Nanobody mutations against RecX

The target was the regulatory protein RecX from an unclassified Candidatus Latescibacteria bacterium, possibly a single domain of it.

Target sequence: MAVNYHLNVMGGPRKITAISPQKRNPHRRSVFLNGEFAFGLSEEVIEKYRLRVGSEIDEETFTQILEKDEVARARDSALRYLSYRPRSKKEVIDKLSEKGYNESTIAKVIEDLIKAGLIDDLEFSRMWARDRLKNRPKGRRLIAQELWQKGVADEISRRAIEEVFRDVDEGEIAATLLERRLRRYRDLDQVRAKRRMFEFLLRRGFDRETIGKVVAEAWRKLEDEVW

Starting nanobody, numbered sequentially along the chain: QVKLEESGGGLVQAGRSLRLSCAASEHTFNYNLLGWFRQAPGKERESVAVIWIEYGYTSYADSVKGRFTISRDNAKKTLYLQMNSLKPEDTAVYYCAAFEPGPDGGDSWGQGTQVTVSS

Here is the predicted structure of the unmutated complex.
Amino acid sequence: MAVNYHLNVMGGPRKITAISPQKRNPHRRSVFLNGEFAFGLSEEVIEKYRLRVGSEIDEETFTQILEKDEVARARDSALRYLSYRPRSKKEVIDKLSEKGYNESTIAKVIEDLIKAGLIDDLEFSRMWARDRLKNRPKGRRLIAQELWQKGVADEISRRAIEEVFRDVDEGEIAATLLERRLRRYRDLDQVRAKRRMFEFLLRRGFDRETIGKVVAEAWRKLEDEVW
Amino acid sequence: QVKLEESGGGLVQAGRSLRLSCAASEHTFNYNLLGWFRQAPGKERESVAVIWIEYGYTSYADSVKGRFTISRDNAKKTLYLQMNSLKPEDTAVYYCAAFEPGPDGGDSWGQGTQVTVSS
């Protein structure tokens, strides 16, 4: 649903003449002013302002109702997005911006979601780092870069990564990744094999100290094994 | 027929504890995002605690963090809210909710259970 309301160019008193359900959006109502369609509102806004047939709406109240409806719609959009998985603050901001909500509405929704605990960049970062250690694991450096791209502050990112990797041997992860690839290096000389192993682990986000130790051990295994 | 049903509310003295339960149908319990919400008289409904089932991940409103704990029992299809160190500000109707993923996903809400905290 686009966030653009139809401009109400009707003059004169704003008396509600009908409130009817919308077919496509069962939680929204069509509100008619002076016999003509004026706007769609969420059920929450209608209940909050106690709108009924026969009510008159002045300009200030009209503006407040439209603002509250936009916040309600934006909050619902964010909740749908969050229902799939936890999201960073930037991810939710970007999603609401993509849907066309204005900056003041987005700011209000984000503030509310943070207070409610539905947006928490530290917890998001912990989840992100843990998930990235599954199947095709990544080193600290690449995970930090991904969190930076998600808009997570460096302090929060470092804290989350340190916590997640406290119980994880990054060297063992890197070694396991290399073990899957040892056959690729068996026909290369030492210099070329070590260089390709190093480049592979660097691309996976491991730091140079970790890579150096892991590559040396992998080469030793390659020298000793029968293929 | 009832998809979500809360229980365990009541009158309690400040500083004491309550445990709320939410019985769910098997279908509704399998939604990914479940949680507890509350609404005090004259105020908007607010999130209290949520859980992302697939991730085993929980999050809490700042006002209840450290005092409330959300949990679940998959065998009983039940969501729980353990509320410790209750304050008069916690007085509200508490709702269990489940959120179906997807653009056409719907919300499921229980009828609510009253929690009243006396000072």

All structures and binding outcomes here are computed predictions, with no affinity measurements behind them.

The first mutant carried G102L in CDR3, where the glycine backbone had hydrogen-bonded to target Y84. It ranked about level with the starting design, which remained the incumbent. The backbone bond survived and the leucine added no contact of its own. New framework contacts, from F37 to target L79 and from Q39 and R45 to target E44, brought no net gain.

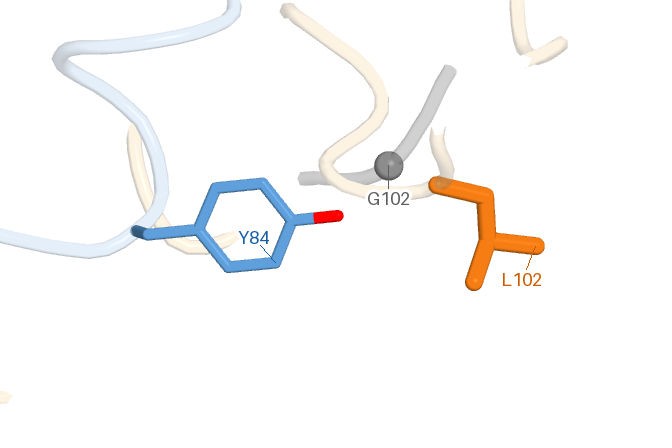
G102L beside target Y84, with the old side chain in gray, the new one in orange and target residues in blue. Only one of the repeated predictions is pictured each time, with dashes for its possible hydrogen bonds; the discussion ignores those that don't recur across predictions.

G106N replaced a CDR3 glycine that only grazed target R80. This mutant was predicted to bind better and became the incumbent. The asparagine also just brushed R80, and binder R45 came near the like-charged target R75, so the contacts did not explain the gain.

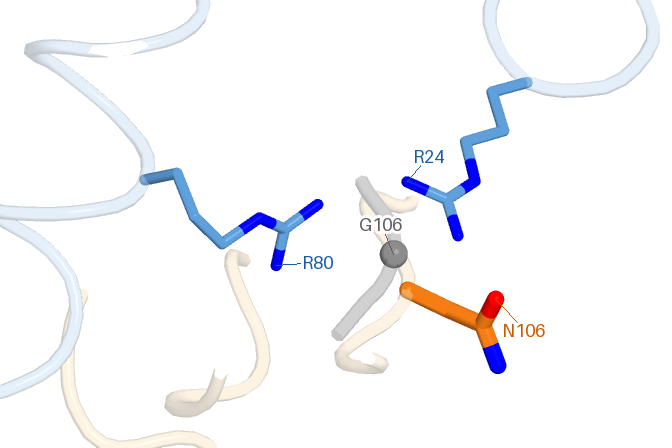
G106N with target R24 and R80, the old binder overlaid on the new pose.

D104K reversed the charge at a CDR3 position with no stable target contact. It was predicted to be tolerated but offered no advantage and was not kept. The lysine found no partner either, although binder R45 no longer sat near target R75.

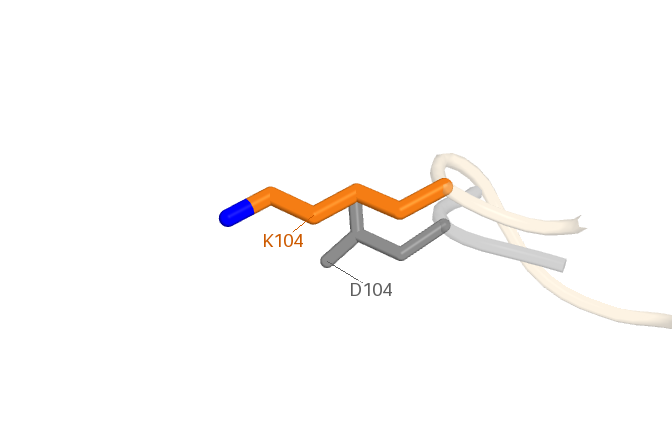
D104K, with no target residue close enough to draw.

F99R put an arginine in place of a CDR3 phenylalanine that, in the incumbent, lightly touched target S83. The mutant ranked far lower and was dropped. Its pose was too uncertain for contacts to be read, though a positive charge plausibly fitted poorly near target L79 and R80.

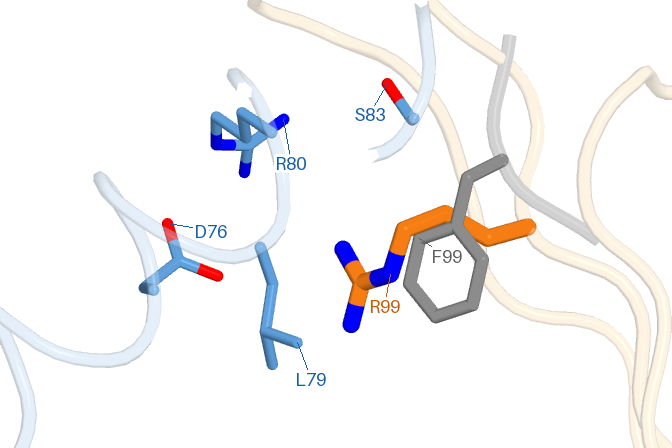
F99R with target D76, L79, R80 and S83.

In CDR2, Y57T shortened a side chain that had packed against target P86 and E123. It was predicted to be advantageous and joined G106N in the incumbent. The threonine kept the P86 contact and gave up E123, while binder S47 settled against target A116 and binder R45 left target R75. The smaller residue may have let the nanobody seat more comfortably.

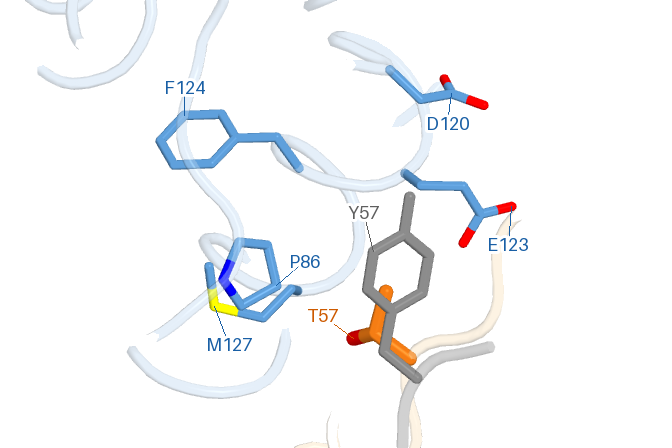
Y57T with target P86, D120, E123, F124 and M127.

D107P removed a CDR3 aspartate that formed a salt bridge with target R80. Predicted binding was far worse, and the mutation was discarded. Proline made no lasting contact, the backbone bond from binder E100 to R80 and the S47 packing disappeared, and binder E44 approached the like-charged target D112. Losing a polar group while constraining the backbone probably unsettled the loop.

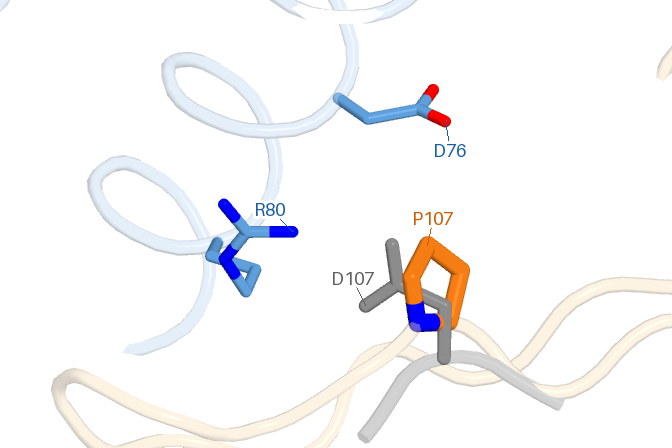
D107P with target D76 and R80, the old binder overlaid on the new pose.

D104K was then tried in the Y57T background, where the aspartate still had no steady partner. The ranking hardly moved, and the incumbent stood. Lysine again stayed clear of the target, suggesting that charge mattered little at this position.

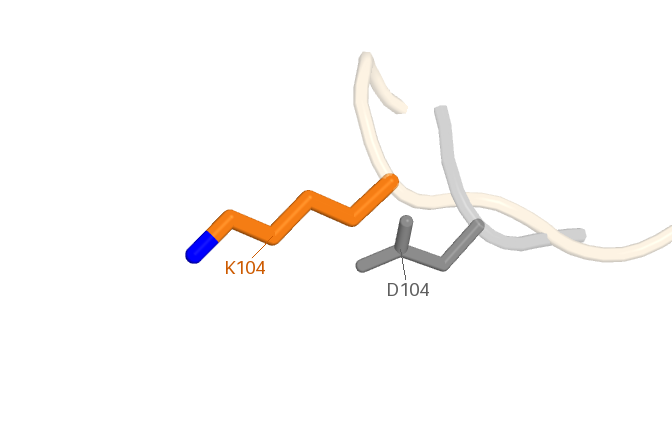
D104K, with no target residue within drawing range.

T58I changed a CDR2 threonine that made only glancing contact with target E123. It ranked lower and was not retained. The isoleucine had no stable contact, and binder S47 and E100 lost their holds on target A116 and R80, although binder F37 and Q39 picked up target L79 and E44. The cause may have been an indirect change in how the nanobody sat.

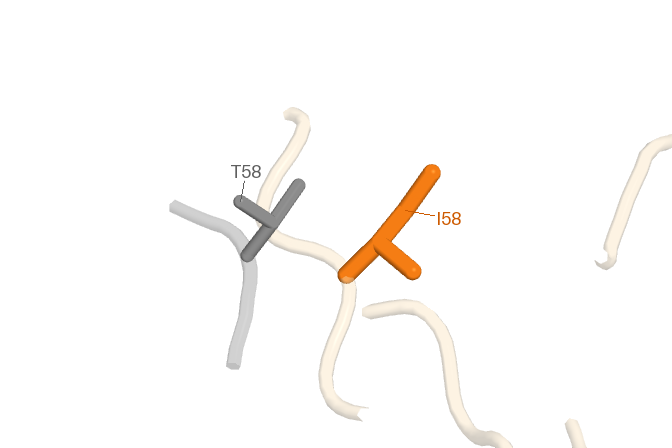
T58I, shown without target residues because none lay close enough.

D107S exchanged the aspartate that paired with target R80 for a small, neutral serine. The mutant was predicted to bind better and took over as the incumbent. Serine hydrogen-bonded to target D76, while binder F37 packed on target L79 and binder Q39 engaged target E44. Binder S47, Y55 and T57 lost their packing on target A116, M127 and P86, respectively. A hydroxyl probably suited this mixed-charge patch because it could bond to D76, which an aspartate would tend to repel.

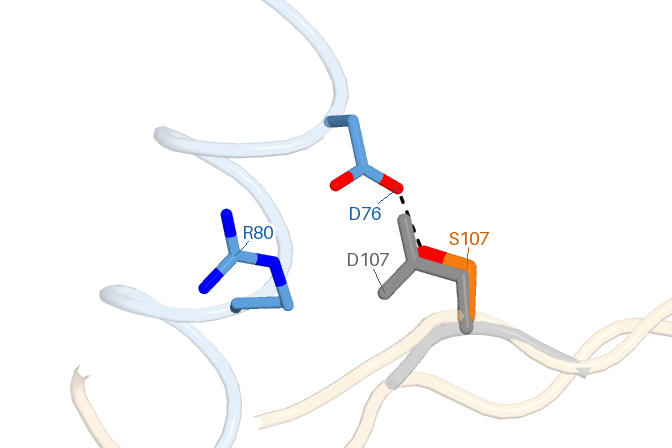
D107S with target D76 and R80, the old binder overlaid on the new pose.

F99Y added a hydroxyl to the CDR3 phenylalanine, which by then packed against target L79 and R80 and made a backbone hydrogen bond to target S83. The change was predicted to be damaging, so phenylalanine stayed. Tyrosine preserved the packing but lost the S83 bond. Accommodating the hydroxyl may have nudged the backbone out of place.

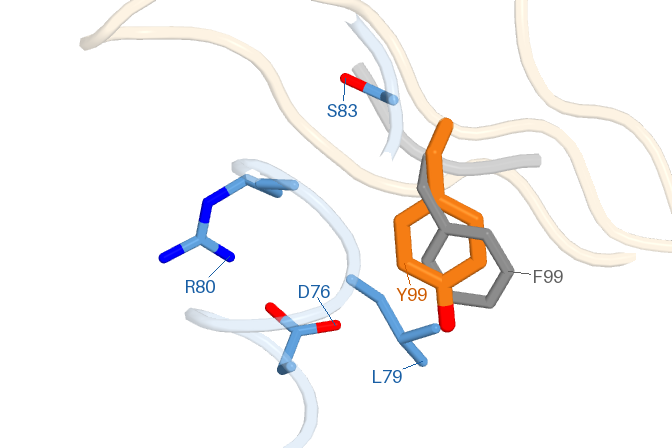
F99Y with target D76, L79, R80 and S83.

S107V replaced the serine bonded to target D76 with a branched, nonpolar residue. It ranked far below the incumbent and was set aside. Valine had no steady contact, and binder L33, Q39 and F99 lost interactions with target L82, E44 and R80, respectively, even as Y55 and T57 regained their packing. Together with the proline result, this suggested that position 107 needed a polar side chain.

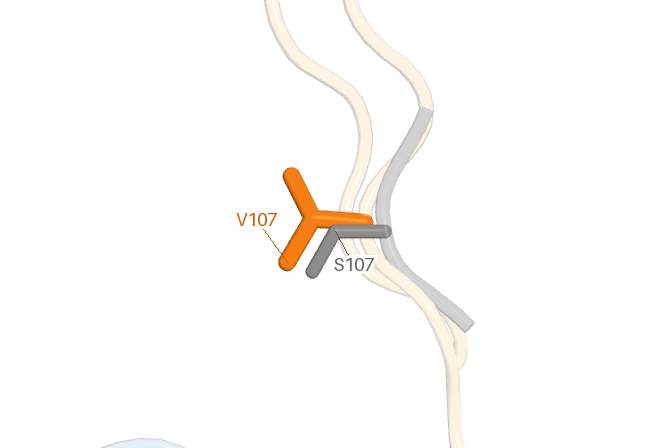
S107V, with the old binder overlaid on the new pose and no target residue near enough to draw.

P101A altered a CDR3 proline that rested against target S83. Predicted binding was essentially unchanged, and the incumbent kept its proline. Alanine packed on the neighbouring target Y84 instead, apparently trading one small contact for another.

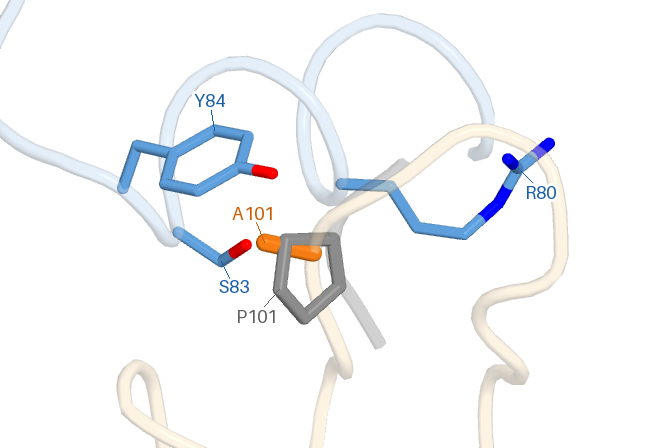
P101A with target R80, S83 and Y84.

F99R was revisited in the D107S background, where the phenylalanine lay against target L79 and R80 and its backbone bonded to target S83. The mutant was predicted to bind far worse and was not carried forward. Arginine formed a salt bridge with target D76 and packed on S83, but sat close to the positive R80. The pose shifted, with binder L33, F37 and Q39 losing contacts while S47 and Y55 gained others. The salt bridge seemed a poor exchange for nonpolar packing, especially beside a like charge.

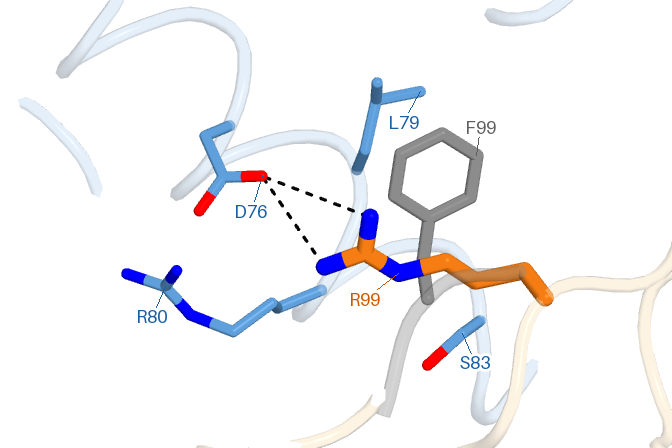
F99R among target D76, L79, R80 and S83.

In CDR1, Y31F removed the hydroxyl from a tyrosine that only skimmed target S83. It ranked about the same, leaving the incumbent in place. The phenylalanine had no stable contact, while binder Y55 regained target M127. Position 31 appeared peripheral to the interface.

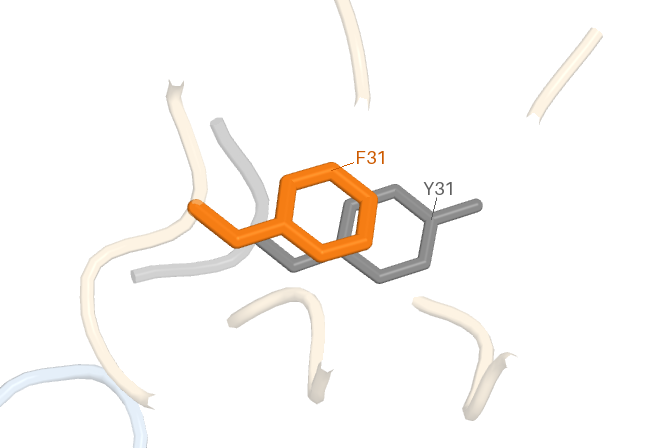
Y31F, with no target residue close enough to show.

The best design overall combined Y57T, G106N and D107S. It ranked far higher than the starting nanobody, and its interface was predicted with confidence.

Final sequence: QVKLEESGGGLVQAGRSLRLSCAASEHTFNYNLLGWFRQAPGKERESVAVIWIEYGTTSYADSVKGRFTISRDNAKKTLYLQMNSLKPEDTAVYYCAAFEPGPDGNSSWGQGTQVTVSS

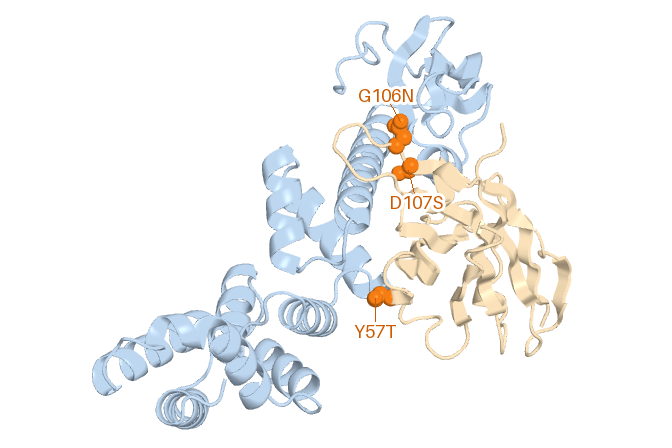
The final complex, with the target in pale blue, the binder in pale orange and the side chains that differ from the start as orange spheres.

The predictions favored a binder that covered the target stretch from D76 to P86. Binder L33, F37 and F99 supplied nonpolar packing around target L79, W52 and Y55 laid aromatic rings against target R85 and P86, and V50 and W52 covered target L118. Binder S59, A61 and D62 hydrogen-bonded to the backbone of target K115 to G117, and Q39 to that of target E44. Of these positions only 99 was varied, so the roles of the others rested on modelled contacts alone.

The clearest predicted preferences were for phenylalanine at binder position 99 and a small hydrogen-bond donor, serine, at 107 facing target D76. Threonine was favored over tyrosine at 57 and asparagine over glycine at 106, while 31, 101, 102 and 104 tolerated the substitutions tried. The predictions argued against arginine or tyrosine at 99, proline or valine at 107, and isoleucine at 58.